# Mutations in a minibinder against a CopY family regulator

The starting design is a 73-residue helical minibinder modelled against a CopY family transcriptional regulator from Planctomycetota. All structures are predictions, and every effect comes from comparing computed interfaces rather than from measurement.

Target: MARPKAKQLTERELEIMHVFWQQDACGVAEVQQNLEESGRPLAYTTVSTLVKILEEKGFLEQVNDQRPYQFQAVRSFSEVSGRLISDLIERVFGGSREALLTRLFDPGQISAKERKLIESLLEQQPPEPSKQTGKSKRKPPRSS

Starting design: HHHHHYTEEEIEEILRFYEDIRILLSNMRYILEQQYEETDDPEEKEDYEEAMRLLEKAYENFEREEEEFRRRQ

This is the structural model for those sequences.
């Protein structure tokens, strides 16, 4: 019935996207080096194939016409992450962030402070720089 | 008579769930790593480190669950 994989990243594709989100334009050799340094080495041809797949999926674009070719991300991390999170919560957890958190963590192994931090990540809101007494809960934005 | 077993479609859905969970955990850890590098407040750094360890433990637990599921199929 559902066929929703058209824009979904695999874990390996996500690892490659993290390199592009940390850098400006990158070539395949630079991605390969980054993956090796993070303990996840892949062959050059494998990285080249995955970069092509990511370009075909609309996550990367080629930015030069001369070898070695360089690519850059055309979708932000926030955009990609937000869709993955919301789709998972809706489809599997019935829209409940609490159910997701309960599935991810044993109740006694997450502090109230850690819980609020993780909740902010699920909402894709950056924490405000705090000059206050250390409250981590965001206030609603003011409407204008 | 009702007999519980997984169809191939159900197996694919379960494996996709595990991949989605690993992707979610990796994304959250990535955000925390960026925030850790950007702050100079040692209390915030400690909070981010603790949260990153929590996410890593969850990732390993789910990886283990998935391996056990795959062995049974």
């Amino acid at each position: 019935m559902a066929r929703p994989k058209a824009k979904q990243l695999t874990e390996r594709e996500l690892e490659i996207m993290h390199v592009f989100w940390q850098q400006d334009a990158c070539g395949v050799a630079e991605v390969q080096q980054n993956l090796e340094e993070s303990g996840r080495p892949l062959a050059y041809t494998t990285v080249s194939t995955l970069v092509k797949i990511l370009e075909e999926k609309g996550f990367l674009e080629q930015v030069n016409d001369q070898r070695p070719y360089q690519f850059q991300a055309v979708r932000s991390f926030s955009e990609v992450s937000g869709r993955l999170i919301s789709d998972l919560i809706e489809r599997v957890f019935g829209g409940s962030r609490e159910a997701l958190l309960t599935r991810l963590f044993d109740p006694g192994q997450i502090s109230a402070k850690e819980r609020k931090l993780i909740e902010s990540l699920l909402e894709q809101q950056p924490p405000e720089p705090s000059k206050q007494t250390g409250k981590s809960k965001r206030k609603p934005p003011r409407s204008s | 008579h009702h007999h519980h077993h997984y169809t191939e479609e159900e197996i694919e859905e379960i494996l996709r769930f595990y991949e989605d969970i690993r992707i979610l955990l990796s994304n959250m850890r990535y955000i925390l790593e960026q925030q850790y590098e950007e702050t100079d407040d040692p209390e915030e750094k400690e909070d981010y480190e603790e949260a990153m360890r929590l996410l890593e433990k969850a990732y390993e637990n789910f990886e283990r669950e998935e391996e056990e599921f795959r062995r049974r199929q």

The binder's first helix lays Ile21, Leu24, Met28 and Ile31 along a hydrophobic target surface that includes Phe77, Ile85, Leu100, Leu104 and Leu121. Its second helix covers the target's Phe105 loop with Leu54, Leu55 and Ala58. Salt bridges join binder Asp20, Arg22, Asp47 and Glu65 to target Arg91, Glu11, Lys113 and Arg103, respectively. Each mutant is made from the running best and compared with it.

## Arg22Pro

Arg22Pro weakens the modelled interaction and is dropped. In the first helix, arginine forms a salt bridge with target Glu11, whereas proline makes no steady contact. Binder Glu19, Ile23 and Leu25 also lose contacts, suggesting that proline, which lacks a backbone amide hydrogen, disturbs the helix.

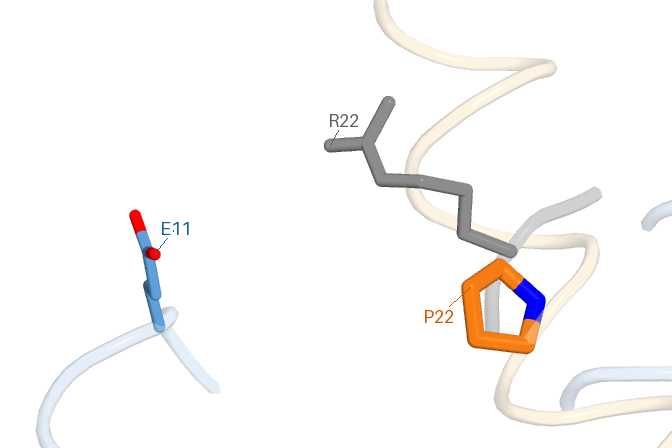
Arg22Pro beside target Glu11, with the old side chain gray, the new one orange and target residues blue. In every panel, a dashed line is a polar contact in that particular model; the text follows the consensus of the predictions, so the two can differ.

## Glu33Leu/Ala58Ser

Glu33Leu/Ala58Ser gives a predicted gain and becomes the running best. Ser58, in the second helix, keeps alanine's contact with target Phe105 and adds a hydrogen bond to the backbone of Leu104. Position 33 has no steady contact either way. The new bond is a plausible cause, although neither mutation is tested alone.

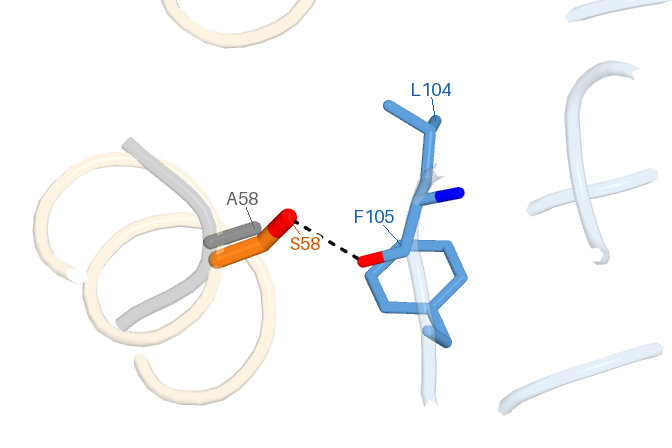
Ala58Ser with target Leu104 and Phe105.

## Leu54Trp/Phe62Arg

The modelled interaction gets weaker with Leu54Trp/Phe62Arg, and the pair is discarded. Trp54 reaches target Leu104 and Ile118 but leaves Glu114, and binder Ser58 loses contact with Phe105. Arg62 bonds to target Asp106 and the Leu104 backbone, yet puts a positive charge beside Arg103, where phenylalanine had rested. Crowding or repulsion could be responsible.

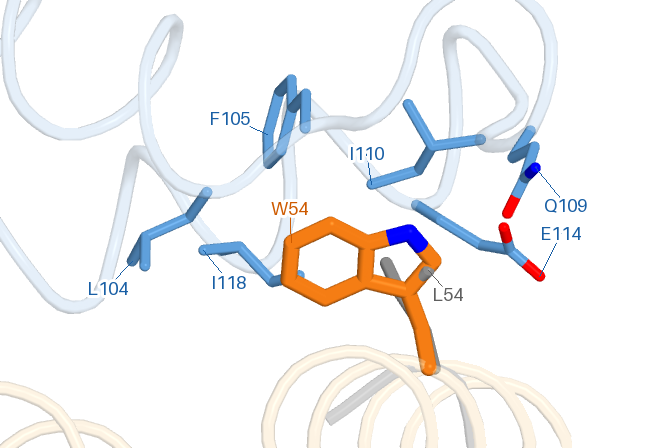
Leu54Trp among target Leu104, Phe105, Ile110, Glu114 and Ile118.

## Asn27Lys/Ser58Met

Asn27Lys/Ser58Met brings a large predicted loss and is rejected. The mutant cannot be placed reliably on the target, so its contacts are unknown. Lysine replaces an asparagine hydrogen-bonded to target Ser81, possibly forcing a charge into hydrophobic surroundings, while methionine cannot supply the hydroxyl of Ser58. Either could contribute.

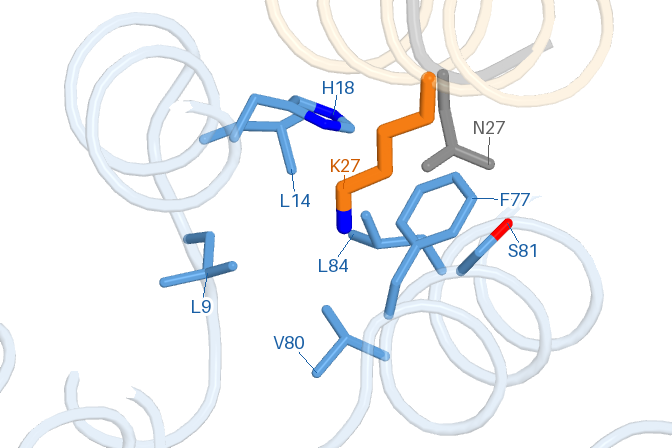
Asn27Lys, laid onto the earlier design's pose, near target Leu14, Phe77, Ser81 and Leu84.

## Ser26Lys

With Ser26Lys the modelled interaction gets stronger, and the mutation is carried forward. Serine only grazes target Glu11 from the first helix. Lysine lies along Leu14 and forms salt bridges with Glu11 and Glu15. Its reach and charge appear to suit this acidic patch, despite target Arg40 nearby.

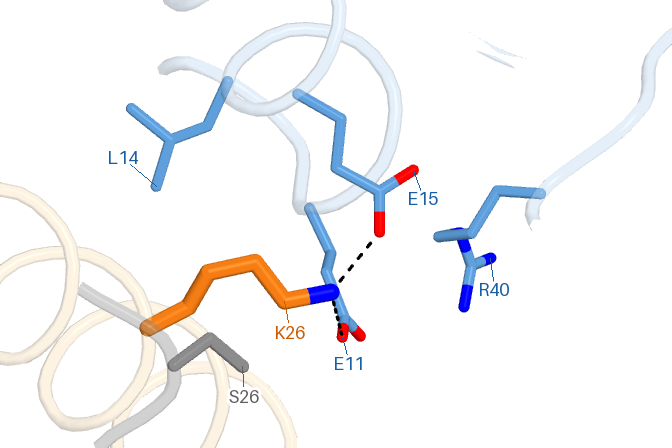
Ser26Lys with target Glu11, Leu14, Glu15 and Arg40.

## Gln35Asn/Phe62Met

Gln35Asn/Phe62Met leaves the prediction essentially unchanged and is not kept. Methionine rests against target Arg103 and Leu104 as phenylalanine does, so an aromatic ring seems dispensable here. Shortening residue 35 removes only a marginal contact with target Leu121.

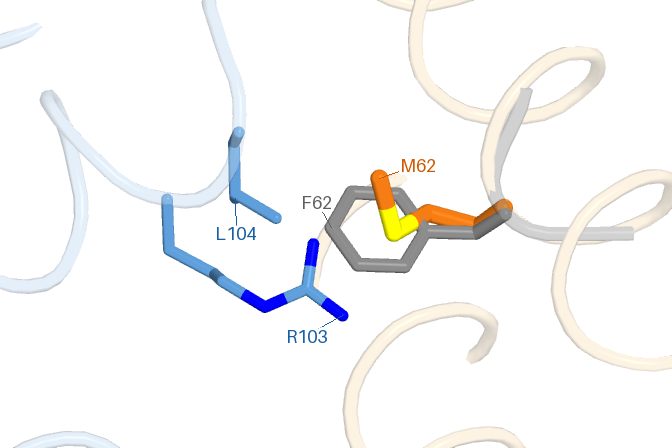
Phe62Met against target Arg103 and Leu104.

## Asn27Ala/Arg53Glu

Neither a predicted gain nor a loss follows from Asn27Ala/Arg53Glu, and the running best stands. Alanine trades asparagine's contacts with target Ser81 and Leu84, including a hydrogen bond to the Ser81 backbone, for contact with Ile85. That bond therefore seems to add little. Neither residue at position 53 engages the target.

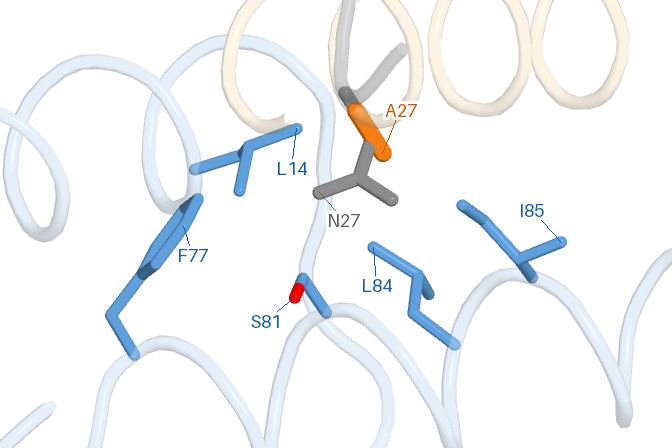
Asn27Ala near target Phe77, Ser81, Leu84 and Ile85.

## Lys26Tyr

Lys26Tyr produces a predicted loss, so lysine stays. Tyrosine touches target Leu14, Glu15 and His18 but gives up the salt bridges to Glu11 and Glu15. Together with the serine comparison, this suggests that charge matters more than bulk here.

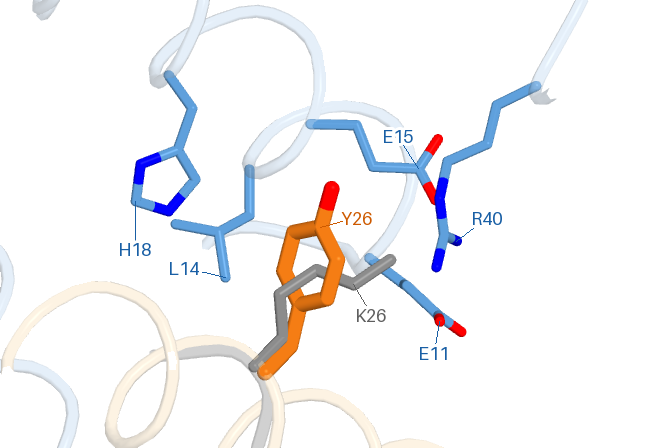
Lys26Tyr with target Glu11, Leu14, Glu15 and His18.

## Asp47Lys/Glu49Trp

The modelled interaction holds steady with Asp47Lys/Glu49Trp, which is set aside. Lys47, in the second helix, forfeits the salt bridge to target Lys113 and just brushes Leu117. Position 49 remains free of steady contacts. The peripheral salt bridge is apparently expendable.

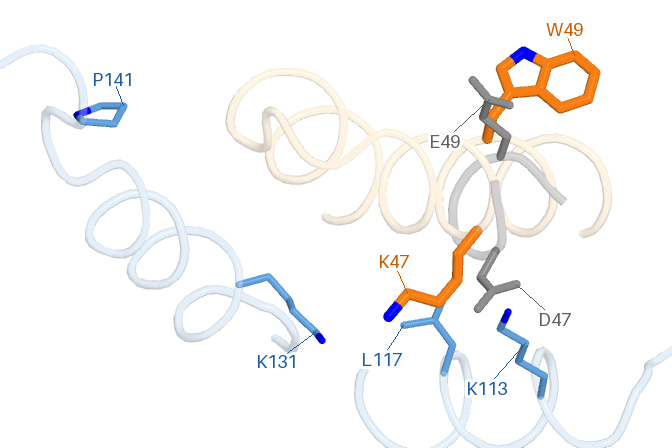
Asp47Lys/Glu49Trp, with target Lys113 and Leu117 among the residues drawn.

## Ile23Val/Asn27Leu

Ile23Val/Asn27Leu strengthens the modelled interaction and becomes the running best. Leu27 gives up the hydrogen bond to target Ser81 and nestles among Leu14, Phe77, Leu84 and Ile85. Val23 keeps isoleucine's contacts with target Thr10 and Glu11 while exchanging Leu84 for Leu88. Better filling of a hydrophobic pocket is a likely explanation, but the mutations' contributions cannot be separated.

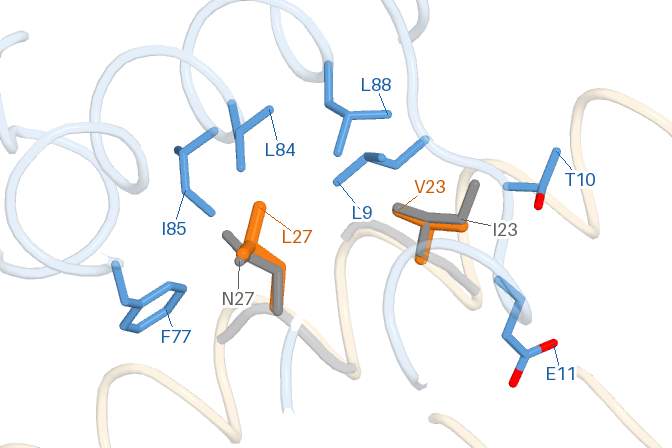
Ile23Val/Asn27Leu with target Thr10, Glu11, Phe77, Leu84, Ile85 and Leu88.

## Leu25Trp

A predicted loss follows Leu25Trp, which is not retained. Leucine meets target Leu104 from the first helix, whereas tryptophan finds no lasting contact. Binder Met28 and Ile31 also lose touch with target Leu121 and Ile85, respectively, as though the large ring shifts the helix.

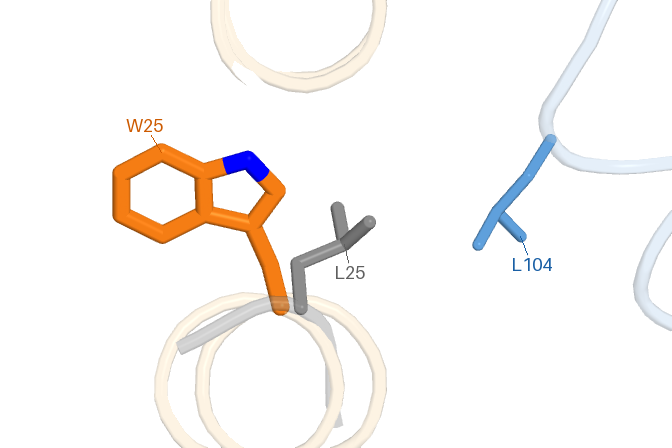
Leu25Trp beside target Leu104.

## Leu27Tyr

Leu27Tyr makes the modelled interaction weaker, and leucine remains. Tyrosine still reaches target Leu14, Phe77 and Ile85 but swaps Leu84 for Ser81. Binder Ile31 loses target Ile85, and binder Gln34 its hydrogen bond to Ser78. The pocket probably accommodates a branched aliphatic group better than a rigid ring with a polar tip.

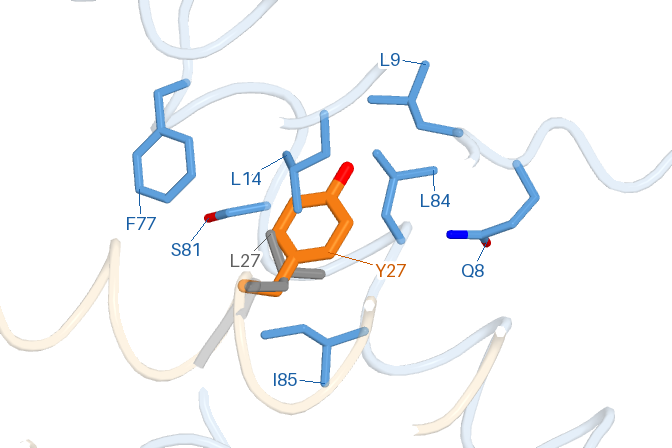
Leu27Tyr among target Leu14, Phe77, Ser81, Leu84 and Ile85.

## Phe17Met/Glu43Asp

Phe17Met/Glu43Asp has no appreciable predicted effect and is not adopted. Methionine only skims target Val92 and Arg103, which phenylalanine covers, and binder Ile21 loses target Phe93 and Leu104. Position 43 stays outside the interface. The contacts do not explain why this thinner packing is tolerated.

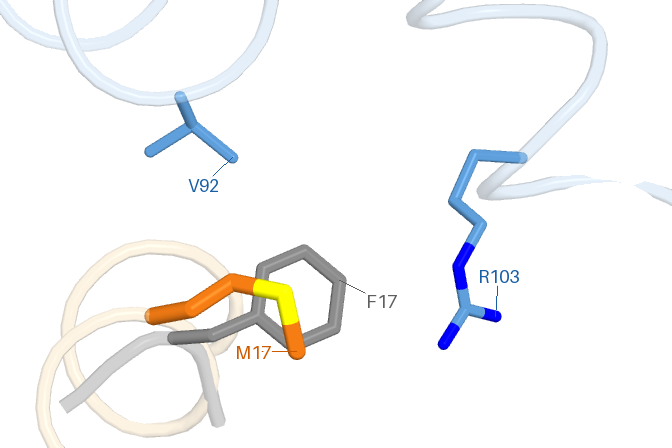
Phe17Met near target Val92 and Arg103.

## Gln35Lys/Glu44Lys

The prediction is about the same for Gln35Lys/Glu44Lys, so the running best is unchanged. Lys35 gains a contact with target Leu121 that glutamine lacks in this design, while binder Ile31 loses Ile85. Neither residue at position 44 makes steady contact, so the added positive charge finds no partner.

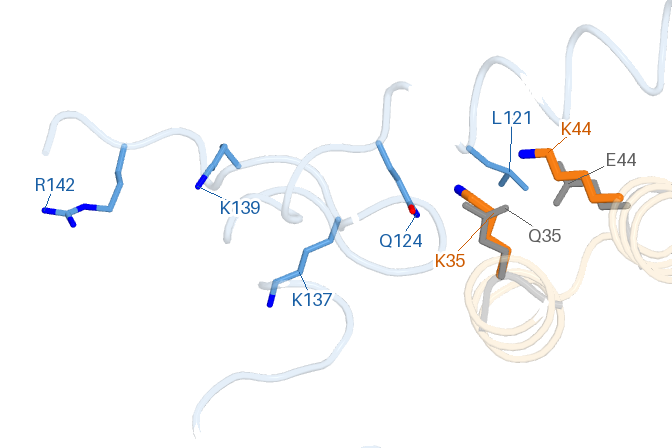
Gln35Lys/Glu44Lys, with target Leu121 and Gln124 among the residues drawn.

## Met28Phe/Gln35Met

With Met28Phe/Gln35Met the modelled interaction is no stronger or weaker, and neither mutation is kept. Phe28 retains methionine's contacts with target Leu121 and Leu122 and extends to Ile85, Leu100 and Ile118. Met35 lightly touches Leu117 and Leu121. Binder Ile31 again loses target Ile85, so the ring may redistribute packing more than improve it.

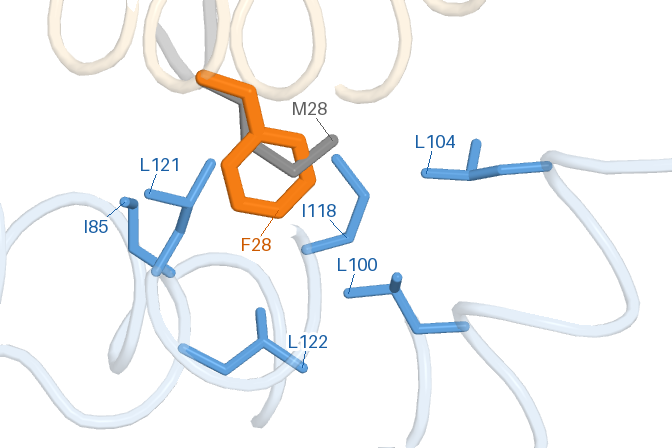
Met28Phe among target Ile85, Leu100, Ile118, Leu121 and Leu122.

## Arg22Lys

Arg22Lys is neutral in the prediction, and arginine stays. Lysine lies less closely against target Glu11 but preserves the salt bridge. Unlike proline, it keeps both the positive charge and a normal helical backbone, which may be all this position needs.

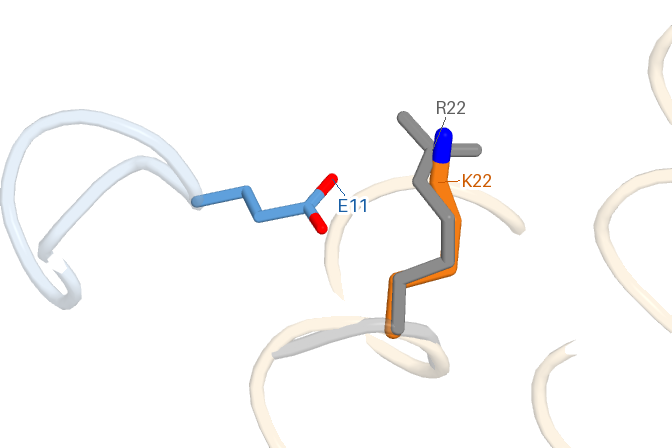
Arg22Lys beside target Glu11.

## Glu43Arg/Phe62Tyr

Glu43Arg/Phe62Tyr yields no clear predicted change and is not carried forward. Tyr62 keeps phenylalanine's contacts with target Arg103 and Leu104 and adds hydrogen bonds to Arg103. Binder Glu65 loses its salt bridge to that same arginine, perhaps cancelling the benefit. Position 43 still makes no steady contact.

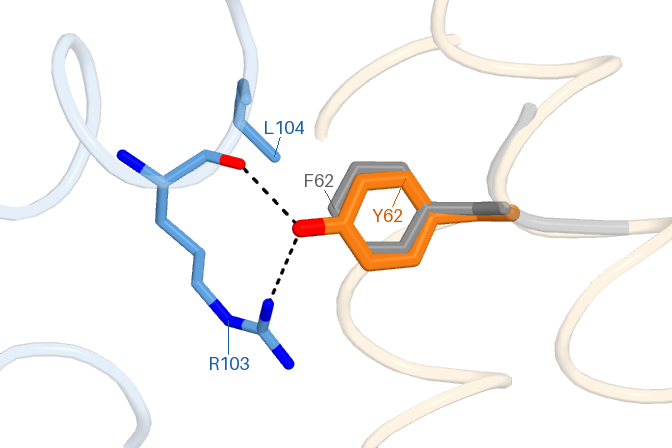
Phe62Tyr with target Arg103 and Leu104.

## The best design

The overall best carries Ile23Val/Ser26Lys/Asn27Leu/Glu33Leu/Ala58Ser. Its modelled interaction is much stronger than that of the starting design, and its interface is predicted with confidence.

Final design: HHHHHYTEEEIEEILRFYEDIRVLLKLMRYILLQQYEETDDPEEKEDYEEAMRLLEKSYENFEREEEEFRRRQ

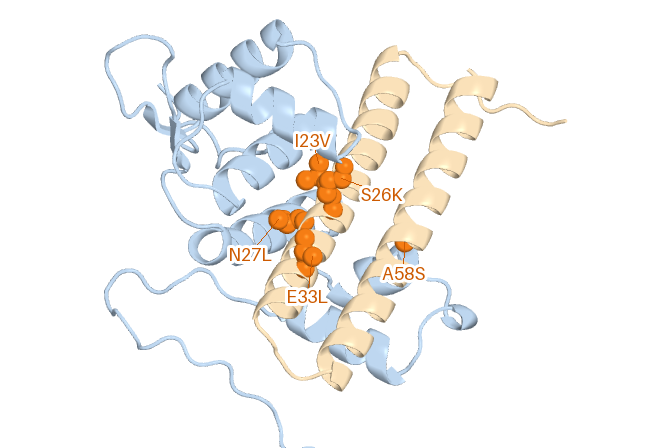
The final complex, with the target pale blue, the binder pale orange and side chains that differ from the start as orange spheres.

## What the predictions favor

The predictions favor an unbroken first helix with a hydrophobic face, formed here by binder positions 21, 23, 24, 25, 27, 28 and 31. Leucine suits position 27, in the pocket of target Leu14, Phe77, Leu84 and Ile85, and position 25, against Leu104. Beside this face, long, positively charged side chains suit the acidic patch: lysine at binder position 26 for target Glu11 and Glu15, and arginine or lysine at 22 for Glu11.

On the second helix, the best design covers target Phe105 with Leu54 and Leu55, while a small hydroxyl side chain at 58 bonds to the Leu104 backbone. Binder position 62 accepts phenylalanine, methionine or tyrosine against target Arg103. Substitutions at binder positions 35, 43, 44, 47, 49 and 53, all made in pairs, bring little predicted change.

The predictions disfavor proline at binder position 22, tryptophan at 25 and tyrosine at 26 or 27. They also disfavor Leu54Trp/Phe62Arg and especially Asn27Lys/Ser58Met, though only as pairs. Overall, they reward matching charge and fitting the available space more than adding bulk.